# Mutations in a nanobody against a winged helix transcriptional regulator

The target was a two-component transcriptional regulator of the winged helix family, from Actinomycetes.

Target sequence: MLPHVLVLDDDDGIRTSLTLALEDEGYRVTGCADAEQALTAVTASAPEVLVVDLMLGGIDGFTFIRRLRPTCPAPVIVLSARRDKSDVVAALEAGADDYVTKPFDLDELFARLRALRRRAGSAGVLDERSGDAGGGRSAGVLVLDSRSGPLVLDAAAGAVRRGKSEVRLTVTEFRLLRELADPPGRVLSRQVLLERVWDHGFHGDERIVDVHVRRLRTKIEADPSAPRLVTTVRGLGYRLDRR

Starting nanobody, numbered sequentially along the chain: EVQLLESGGGLVQPGGSLRLSCAASGFTFSSYVMSWVRQAPGKGPEWVSGIFRKKGSAYYADSVQGRFTISRDNSKNTLYLQMNSLRAEDTAVYYCARVAKGLFLGDLRNAPYDSRGQGTLVTVSS

In silico complex, binder last:
Amino acid sequence: MLPHVLVLDDDDGIRTSLTLALEDEGYRVTGCADAEQALTAVTASAPEVLVVDLMLGGIDGFTFIRRLRPTCPAPVIVLSARRDKSDVVAALEAGADDYVTKPFDLDELFARLRALRRRAGSAGVLDERSGDAGGGRSAGVLVLDSRSGPLVLDAAAGAVRRGKSEVRLTVTEFRLLRELADPPGRVLSRQVLLERVWDHGFHGDERIVDVHVRRLRTKIEADPSAPRLVTTVRGLGYRLDRR
Amino acid sequence: EVQLLESGGGLVQPGGSLRLSCAASGFTFSSYVMSWVRQAPGKGPEWVSGIFRKKGSAYYADSVQGRFTISRDNSKNTLYLQMNSLRAEDTAVYYCARVAKGLFLGDLRNAPYDSRGQGTLVTVSS
Repeated sequence: MLPHVLVLDDDDGIRTSLTLALEDEGYRVTGCADAEQALTAVTASAPEVLVVDLMLGGIDGFTFIRRLRPTCPAPVIVLSARRDKSDVVAALEAGADDYVTKPFDLDELFARLRALRRRAGSAGVLDERSGDAGGGRSAGVLVLDSRSGPLVLDAAAGAVRRGKSEVRLTVTEFRLLRELADPPGRVLSRQVLLERVWDHGFHGDERIVDVHVRRLRTKIEADPSAPRLVTTVRGLGYRLDRR
Repeated sequence: EVQLLESGGGLVQPGGSLRLSCAASGFTFSSYVMSWVRQAPGKGPEWVSGIFRKKGSAYYADSVQGRFTISRDNSKNTLYLQMNSLRAEDTAVYYCARVAKGLFLGDLRNAPYDSRGQGTLVTVSS
């Protein structure tokens, strides 16, 4: 069965061209001209990944992503017309997983789509991690904060729970947490996280890491402005501290 | 060196059929989107059809949709254009063109090409 991609772009030429290129690459594509059509299409049949243009007539790409995220964790890559604008940061804050700036190399887009799909299916990918000393008796279950719920990372289930309730993370937020947790207490630089979580080569804007750390903090920290779990080590990177 | 050699042109009556071929060499044919472009006497070039590199997704100008079929055989490094229901307006020199790699500019009709052949003449006349 072909992997399903939703393309949201209000330009008929661009949308047709992306559809043909993605179909040729082996995707099944649903093309949507506006955000309302796209939201309806996602509800009817959830895609494996979404490609979203930020500059839409009507409801813009940022608002689309914000409306999408409460119900759909599928990876979202945004297409941005200007890499130097804060639009990329705003899209990432709204819930996007990655971005590509226009004009772009189609092979770059395809590589990023493959990386997002690997992240979404990542339980199998994580089989290659070396010895899980912290999870030997329960294979990938880690208590992050014993004082609140407790807050538990269950790598085998691909889930984070607070007590009995699931904490809903995007595929990228979960992958980021998983990297920091394997093992906890070690500092990972922004560049290492870019490579391991986003599979960016030589080497994209480190702001994508900072935005995702902030998003993760809002979901798992008691006070995101005074983080105790995902801590910043100034000049070096980020670290997961268990409580 | 990139080489594109068109063949199969000729004189044909209205309503007739013709099949053009383009032999490609000097590059990895299967890595490129390919197109046919035509130029009628005294007119500027007109994009006719394009075909993607792997599964061969094809797309056409409105003027030829339903009458022309583009295809490729990556094992033979050859691009084809099957032209049916030919009209006088189809009279032109037809060029095989290689679309510039890795550049996505939006509308495929405006996609730049970095190579083309010398063309093959198709004349549709009674």

All structures and binding effects described here were predicted by computation rather than measured.

## Phenylalanine 52 to tyrosine, aspartate 107 to asparagine

With one mutation in CDR2 and one in CDR3, this mutant scored below the starting design, which remained the incumbent. Binder Tyr52 lay against target Leu20, Ala21 and Asp24, as phenylalanine had, while binder Asn107 lost the aspartate's faint contact with target Ser17. These small differences did not explain the decline.

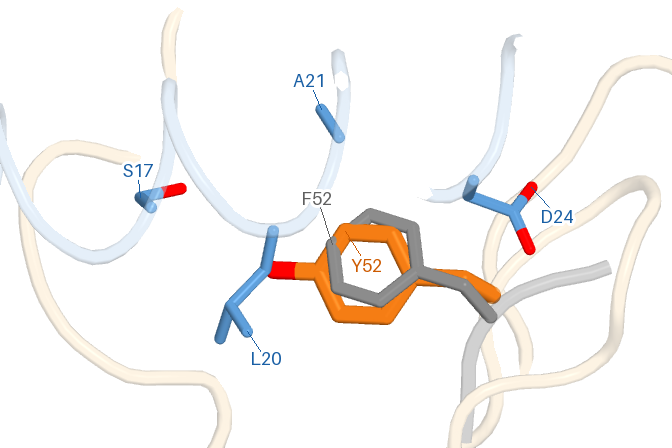
Phenylalanine 52 to tyrosine, with the old side chain in gray, the new one in orange, and target Ser17, Leu20, Ala21 and Asp24 in blue. The close-ups each come from a single predicted structure, whose polar contacts are dashed; the text counts only contacts that most of the models share.

## Lysine 55 to arginine, alanine 58 to serine

This CDR2 double mutant was more likely to bind, by the model, and became the incumbent. Arg55 kept the lysine's backbone hydrogen bond and packing with target Asp24 and also reached target Gly26. Position 58 lost a glancing contact with target Leu20, and binder Ser57 gained a backbone hydrogen bond to Asp24. Arginine's broad, positively charged tip may have suited this acidic helix end, although neither mutation was tested alone.

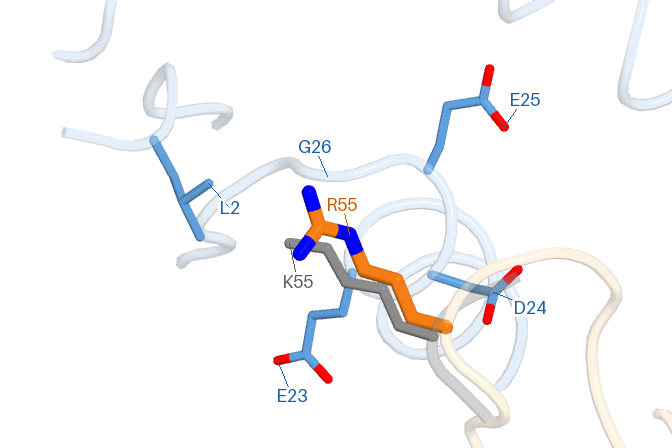
Lysine 55 to arginine, near target Glu23, Asp24, Glu25 and Gly26.

## Phenylalanine 52 to asparagine, phenylalanine 104 to threonine

Replacing these two rings, in CDR2 and CDR3, gave a mutant far inferior by the score. In the incumbent, Phe52 had covered target Leu20, Ala21 and Asp24, and binder Phe104 had rested against target Ser17, Leu18, Phe104 and Leu106. The mutant could not be placed reliably on the target. Small polar side chains probably could not cover this largely hydrophobic surface, but each mutation's share of the loss was unknown.

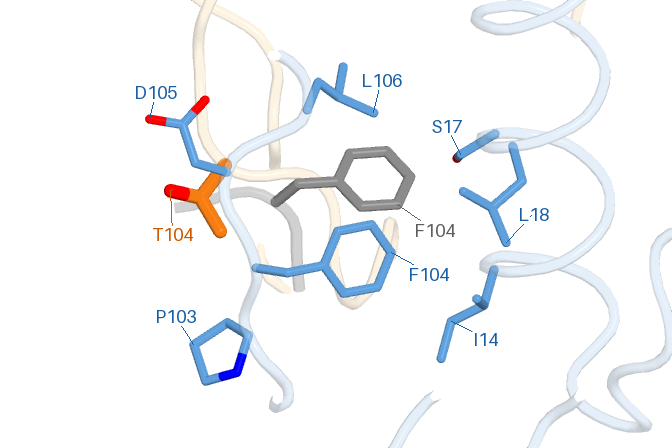
Phenylalanine 104 to threonine, with target Ser17, Leu18, Phe104 and Leu106.

## Phenylalanine 52 to tyrosine, arginine 55 to asparagine

These CDR2 mutations together scored far below the incumbent. Previously, Phe52 had met target Leu20, Ala21 and Asp24, and Arg55 had met target Asp24 and Gly26; now no dependable binding geometry emerged. Tyr52 had been compatible with a defined interface in the first mutant, so losing the long, positive side chain at 55 plausibly added to the damage.

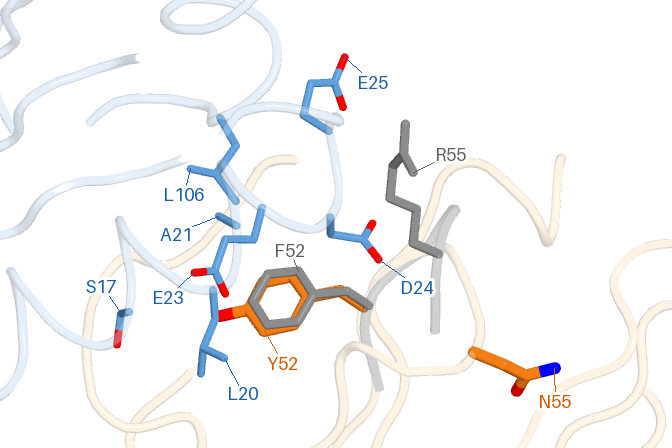
Phenylalanine 52 to tyrosine and arginine 55 to asparagine, overlaid on the incumbent's pose beside target Leu20, Ala21, Asp24 and Glu25.

## Leucine 103 to glycine

This single CDR3 mutation was superior by the score and was carried forward. Leu103 had only grazed target Phe104, and glycine made no lasting contact. Elsewhere, binder Arg53 gained packing against target Leu106, and binder Ser57 gained packing and a hydrogen bond with target Asp24. Binder Leu105 lost its contact with target Pro103, and binder Leu108 its backbone hydrogen bond to target Ser17. The benefit was probably indirect: glycine permits backbone angles that leucine does not, and may have let the loop settle differently.

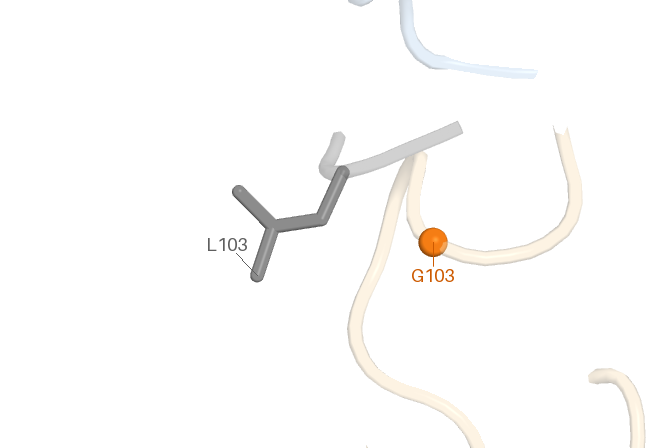
Leucine 103 to glycine, with no target residue near enough to be drawn.

## Phenylalanine 104 to methionine, leucine 108 to threonine

By the model, this CDR3 mutant was less likely to bind than the incumbent. Binder Phe104 had touched target Ser17, Ala21, Phe104 and Leu106, whereas methionine reached only Leu106. Thr108 stayed against target Ser17, as leucine had, and binder Leu105 shifted from target Leu18 to Pro103. A flexible chain seemed a poor substitute for a broad ring, though the threonine could also have contributed.

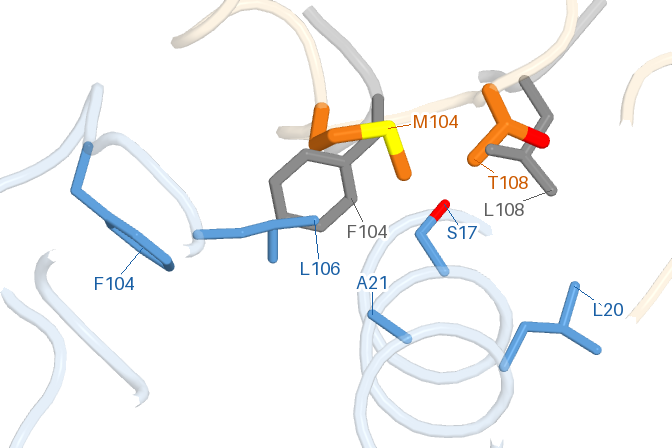
Phenylalanine 104 to methionine and leucine 108 to threonine, with target Ser17, Ala21, Phe104 and Leu106.

## Lysine 101 to tyrosine

Tyrosine at this CDR3 position scored below the incumbent. Lys101 had lain against target Asp105, while the ring met target Leu106 and Asp107. Some contacts appeared elsewhere, but binder Arg53 lost its packing with Leu106 and binder Ser57 its hydrogen bonds to target Asp24. A positive charge probably suited the neighboring target aspartates better than a neutral ring did.

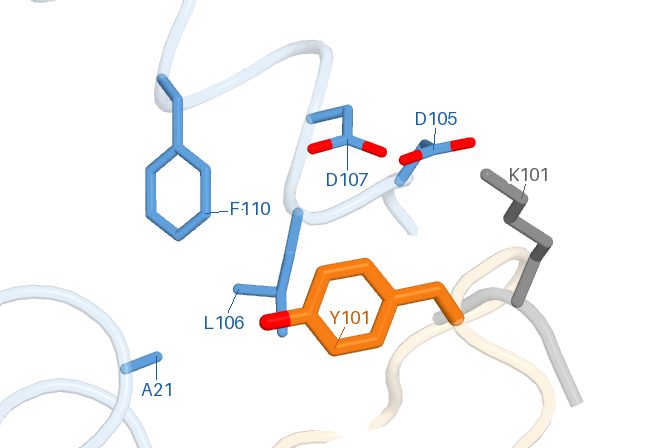
Lysine 101 to tyrosine, near target Asp105, Leu106, Asp107 and Phe110.

## Arginine 55 to lysine, serine 57 to tyrosine

This CDR2 pair scored about level with the incumbent and was not kept. Lys55 retained the backbone hydrogen bond and packing with target Asp24, but lacked arginine's bond to that residue's backbone and its contact with target Gly26. Tyr57 exchanged serine's hydrogen bonds and packing at Asp24 for packing against target Leu20. The added hydrophobic contact may have offset the polar losses.

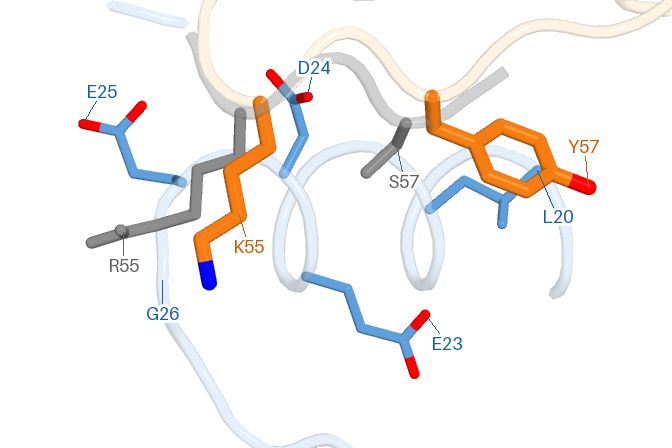
Arginine 55 to lysine and serine 57 to tyrosine, with target Leu20, Asp24 and Gly26.

## Serine 58 to alanine, glycine 102 to glutamate

Restoring alanine in CDR2 while adding glutamate in CDR3 proved superior by the score, and both mutations entered the incumbent. Unlike serine, Ala58 brushed target Leu20. Glu102 had no stable contact, where glycine had lightly touched target Pro103 and Phe104.

Other residues rearranged. Binder Phe52 replaced Arg53 against target Leu106, and binder Phe104 left target Ala21. Binder Ser57 traded a hydrogen bond to target Asp24 for one to the backbone of Leu20, against which it also packed. The gain may have reflected this reseating, but could not be assigned to either mutation.

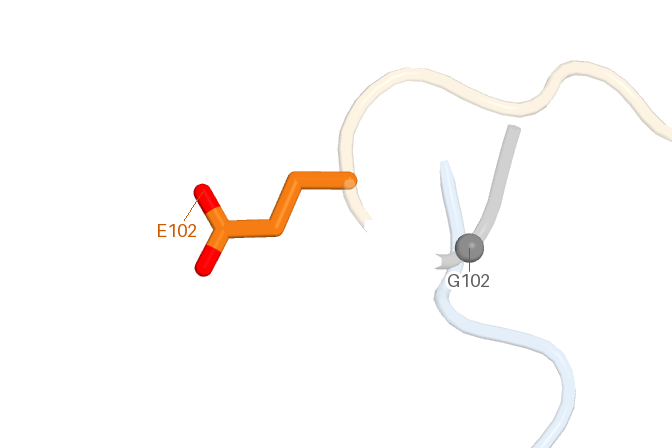
Glycine 102 to glutamate, with the old binder overlaid on the new pose and no target residue close enough to be drawn.

## Arginine 55 to tyrosine, serine 57 to aspartate

The model rated this CDR2 mutant far less likely to bind. Arg55 had donated hydrogen bonds to the backbone of target Asp24 and Glu25, and Ser57 had bonded to target Leu20 and Asp24. No trustworthy arrangement was found for the mutant. Removing a positive charge and adding a negative one beside an acidic patch probably made the approach unfavorable.

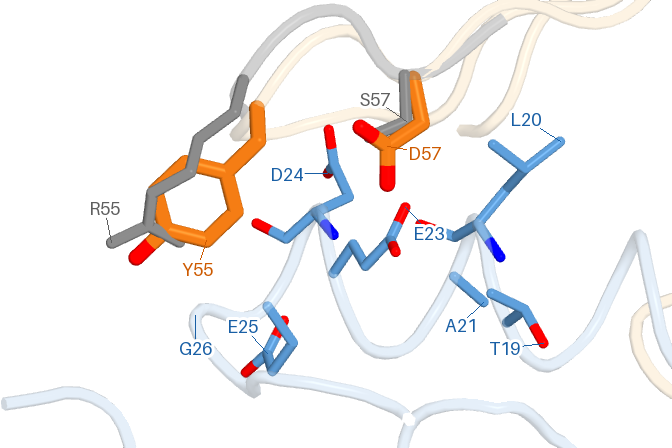
Arginine 55 to tyrosine and serine 57 to aspartate, overlaid on the incumbent's pose near target Leu20, Glu23, Asp24 and Glu25.

## Serine 57 to lysine, leucine 108 to proline

This combination of CDR2 and CDR3 mutations was inferior by the score. Lys57 formed a salt bridge with target Glu23 but lacked serine's hydrogen bond to target Leu20. Pro108 sat against target Thr16 and Ser17 without leucine's backbone hydrogen bond to Ser17, and the backbone bond between binder Phe104 and target Phe104 also disappeared. Proline is rigid and has no amide hydrogen, so it may have disturbed CDR3, although its effect was not isolated.

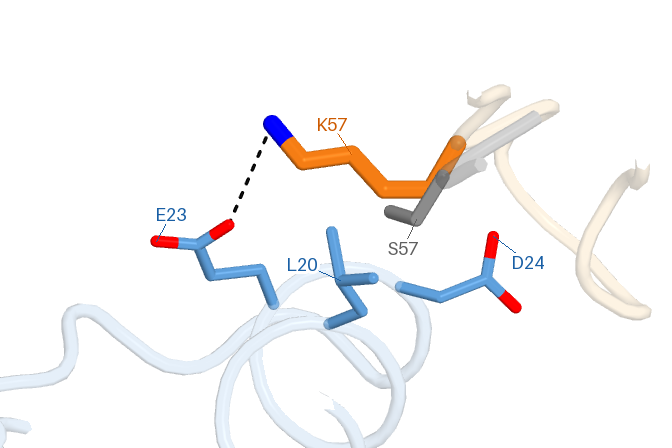
Serine 57 to lysine, beside target Leu20, Glu23 and Asp24.

## Glycine 103 to glutamine, asparagine 110 to lysine

The score was essentially unchanged by these CDR3 mutations, and the incumbent stayed. Gly103 had skimmed target Pro103, and glutamine skimmed both Pro103 and target Phe104. Neither residue at 110 engaged the target consistently. Both positions seemed peripheral enough to accept these polar side chains.

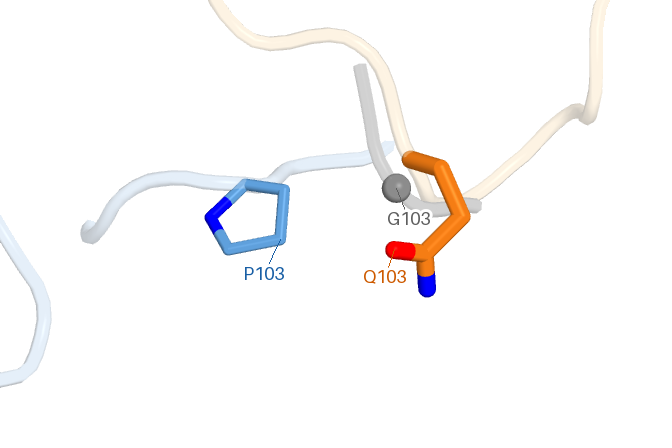
Glycine 103 to glutamine, near target Pro103.

## Leucine 105 to valine

With valine at this CDR3 position, the nanobody was about as likely to bind, by the model, and leucine was retained. Both side chains rested on target Pro103, suggesting that a smaller hydrophobic residue sufficed. Binder Arg109 gained a salt bridge with target Asp11, while binder Asp107 lost contact with target Gly13.

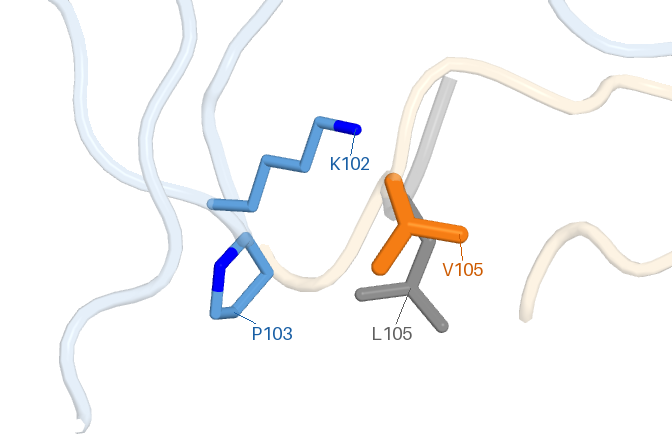
Leucine 105 to valine, beside target Lys102 and Pro103.

## Phenylalanine 104 to asparagine

This single CDR3 mutant scored below the incumbent. Binder Phe104 had packed against target Phe104 and Leu106 and shared a backbone hydrogen bond with the former. Asparagine held no persistent contact, although binder Leu105 now reached Leu106. In CDR2, Ser57 lost its hold on target Leu20, and Tyr59 on target Thr16. Because it came alone, this mutation gave the clearest evidence that the hydrophobic ring helped seat the binder.

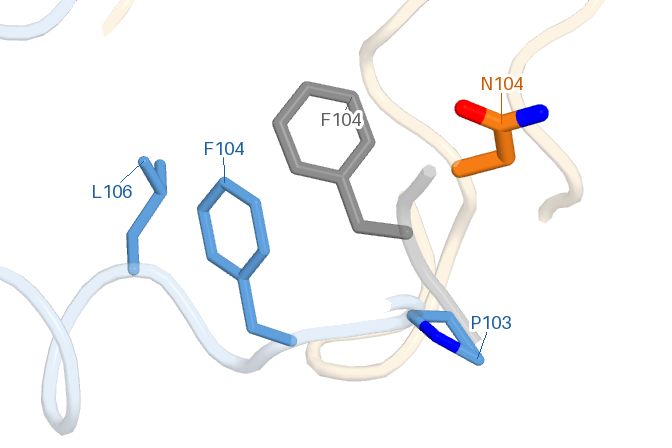
Phenylalanine 104 to asparagine, with target Pro103, Phe104 and Leu106.

## Lysine 55 to arginine, glycine 102 to glutamate and leucine 103 to glycine together

The best design carried these three mutations, with position 58 back at its original alanine. It scored far above the start, and its interface was predicted with moderate confidence.

Final sequence: EVQLLESGGGLVQPGGSLRLSCAASGFTFSSYVMSWVRQAPGKGPEWVSGIFRKRGSAYYADSVQGRFTISRDNSKNTLYLQMNSLRAEDTAVYYCARVAKEGFLGDLRNAPYDSRGQGTLVTVSS

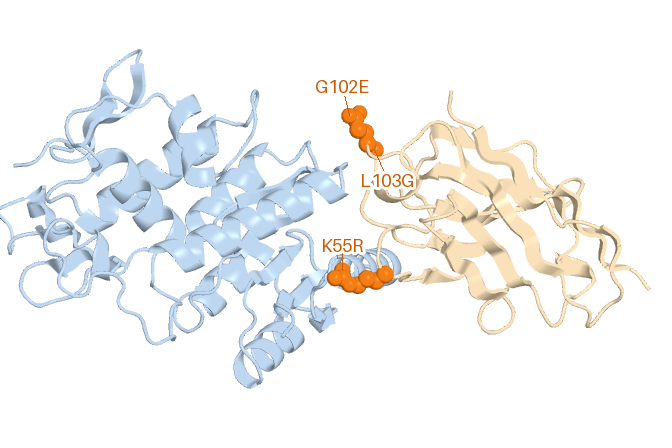
The final complex, with the target in pale blue, the binder in pale orange and the side chains that differ from the start as orange spheres.

## What the predictions favored

At the target's acidic helix end, the predictions favored a positively charged CDR2. The backbone of binder residues 53 to 57 bonded to target Asp24, and binder Arg53 and Lys54 paired with target Glu25. Binder Arg53, along with Lys101 in CDR3, also paired with target Asp107. The better designs had arginine or lysine at 55 and serine or tyrosine at 57.

For the adjoining hydrophobic surface, they favored aromatic rings: binder Phe52 over target Leu20, Ala21 and Leu106, binder Tyr59 over target Thr16 and Leu20, and binder Phe104 against target Phe104 and Leu106. Leucine or valine served at binder position 105. At 103, which made little contact, glycine was preferred to leucine and glutamine appeared tolerable.

The predictions argued most directly against asparagine at binder position 104 and tyrosine at 101. Paired mutations further suggested avoiding replacements for Phe52, proline at 108, and any loss of positive charge or gain of negative charge in CDR2 facing the acidic patch.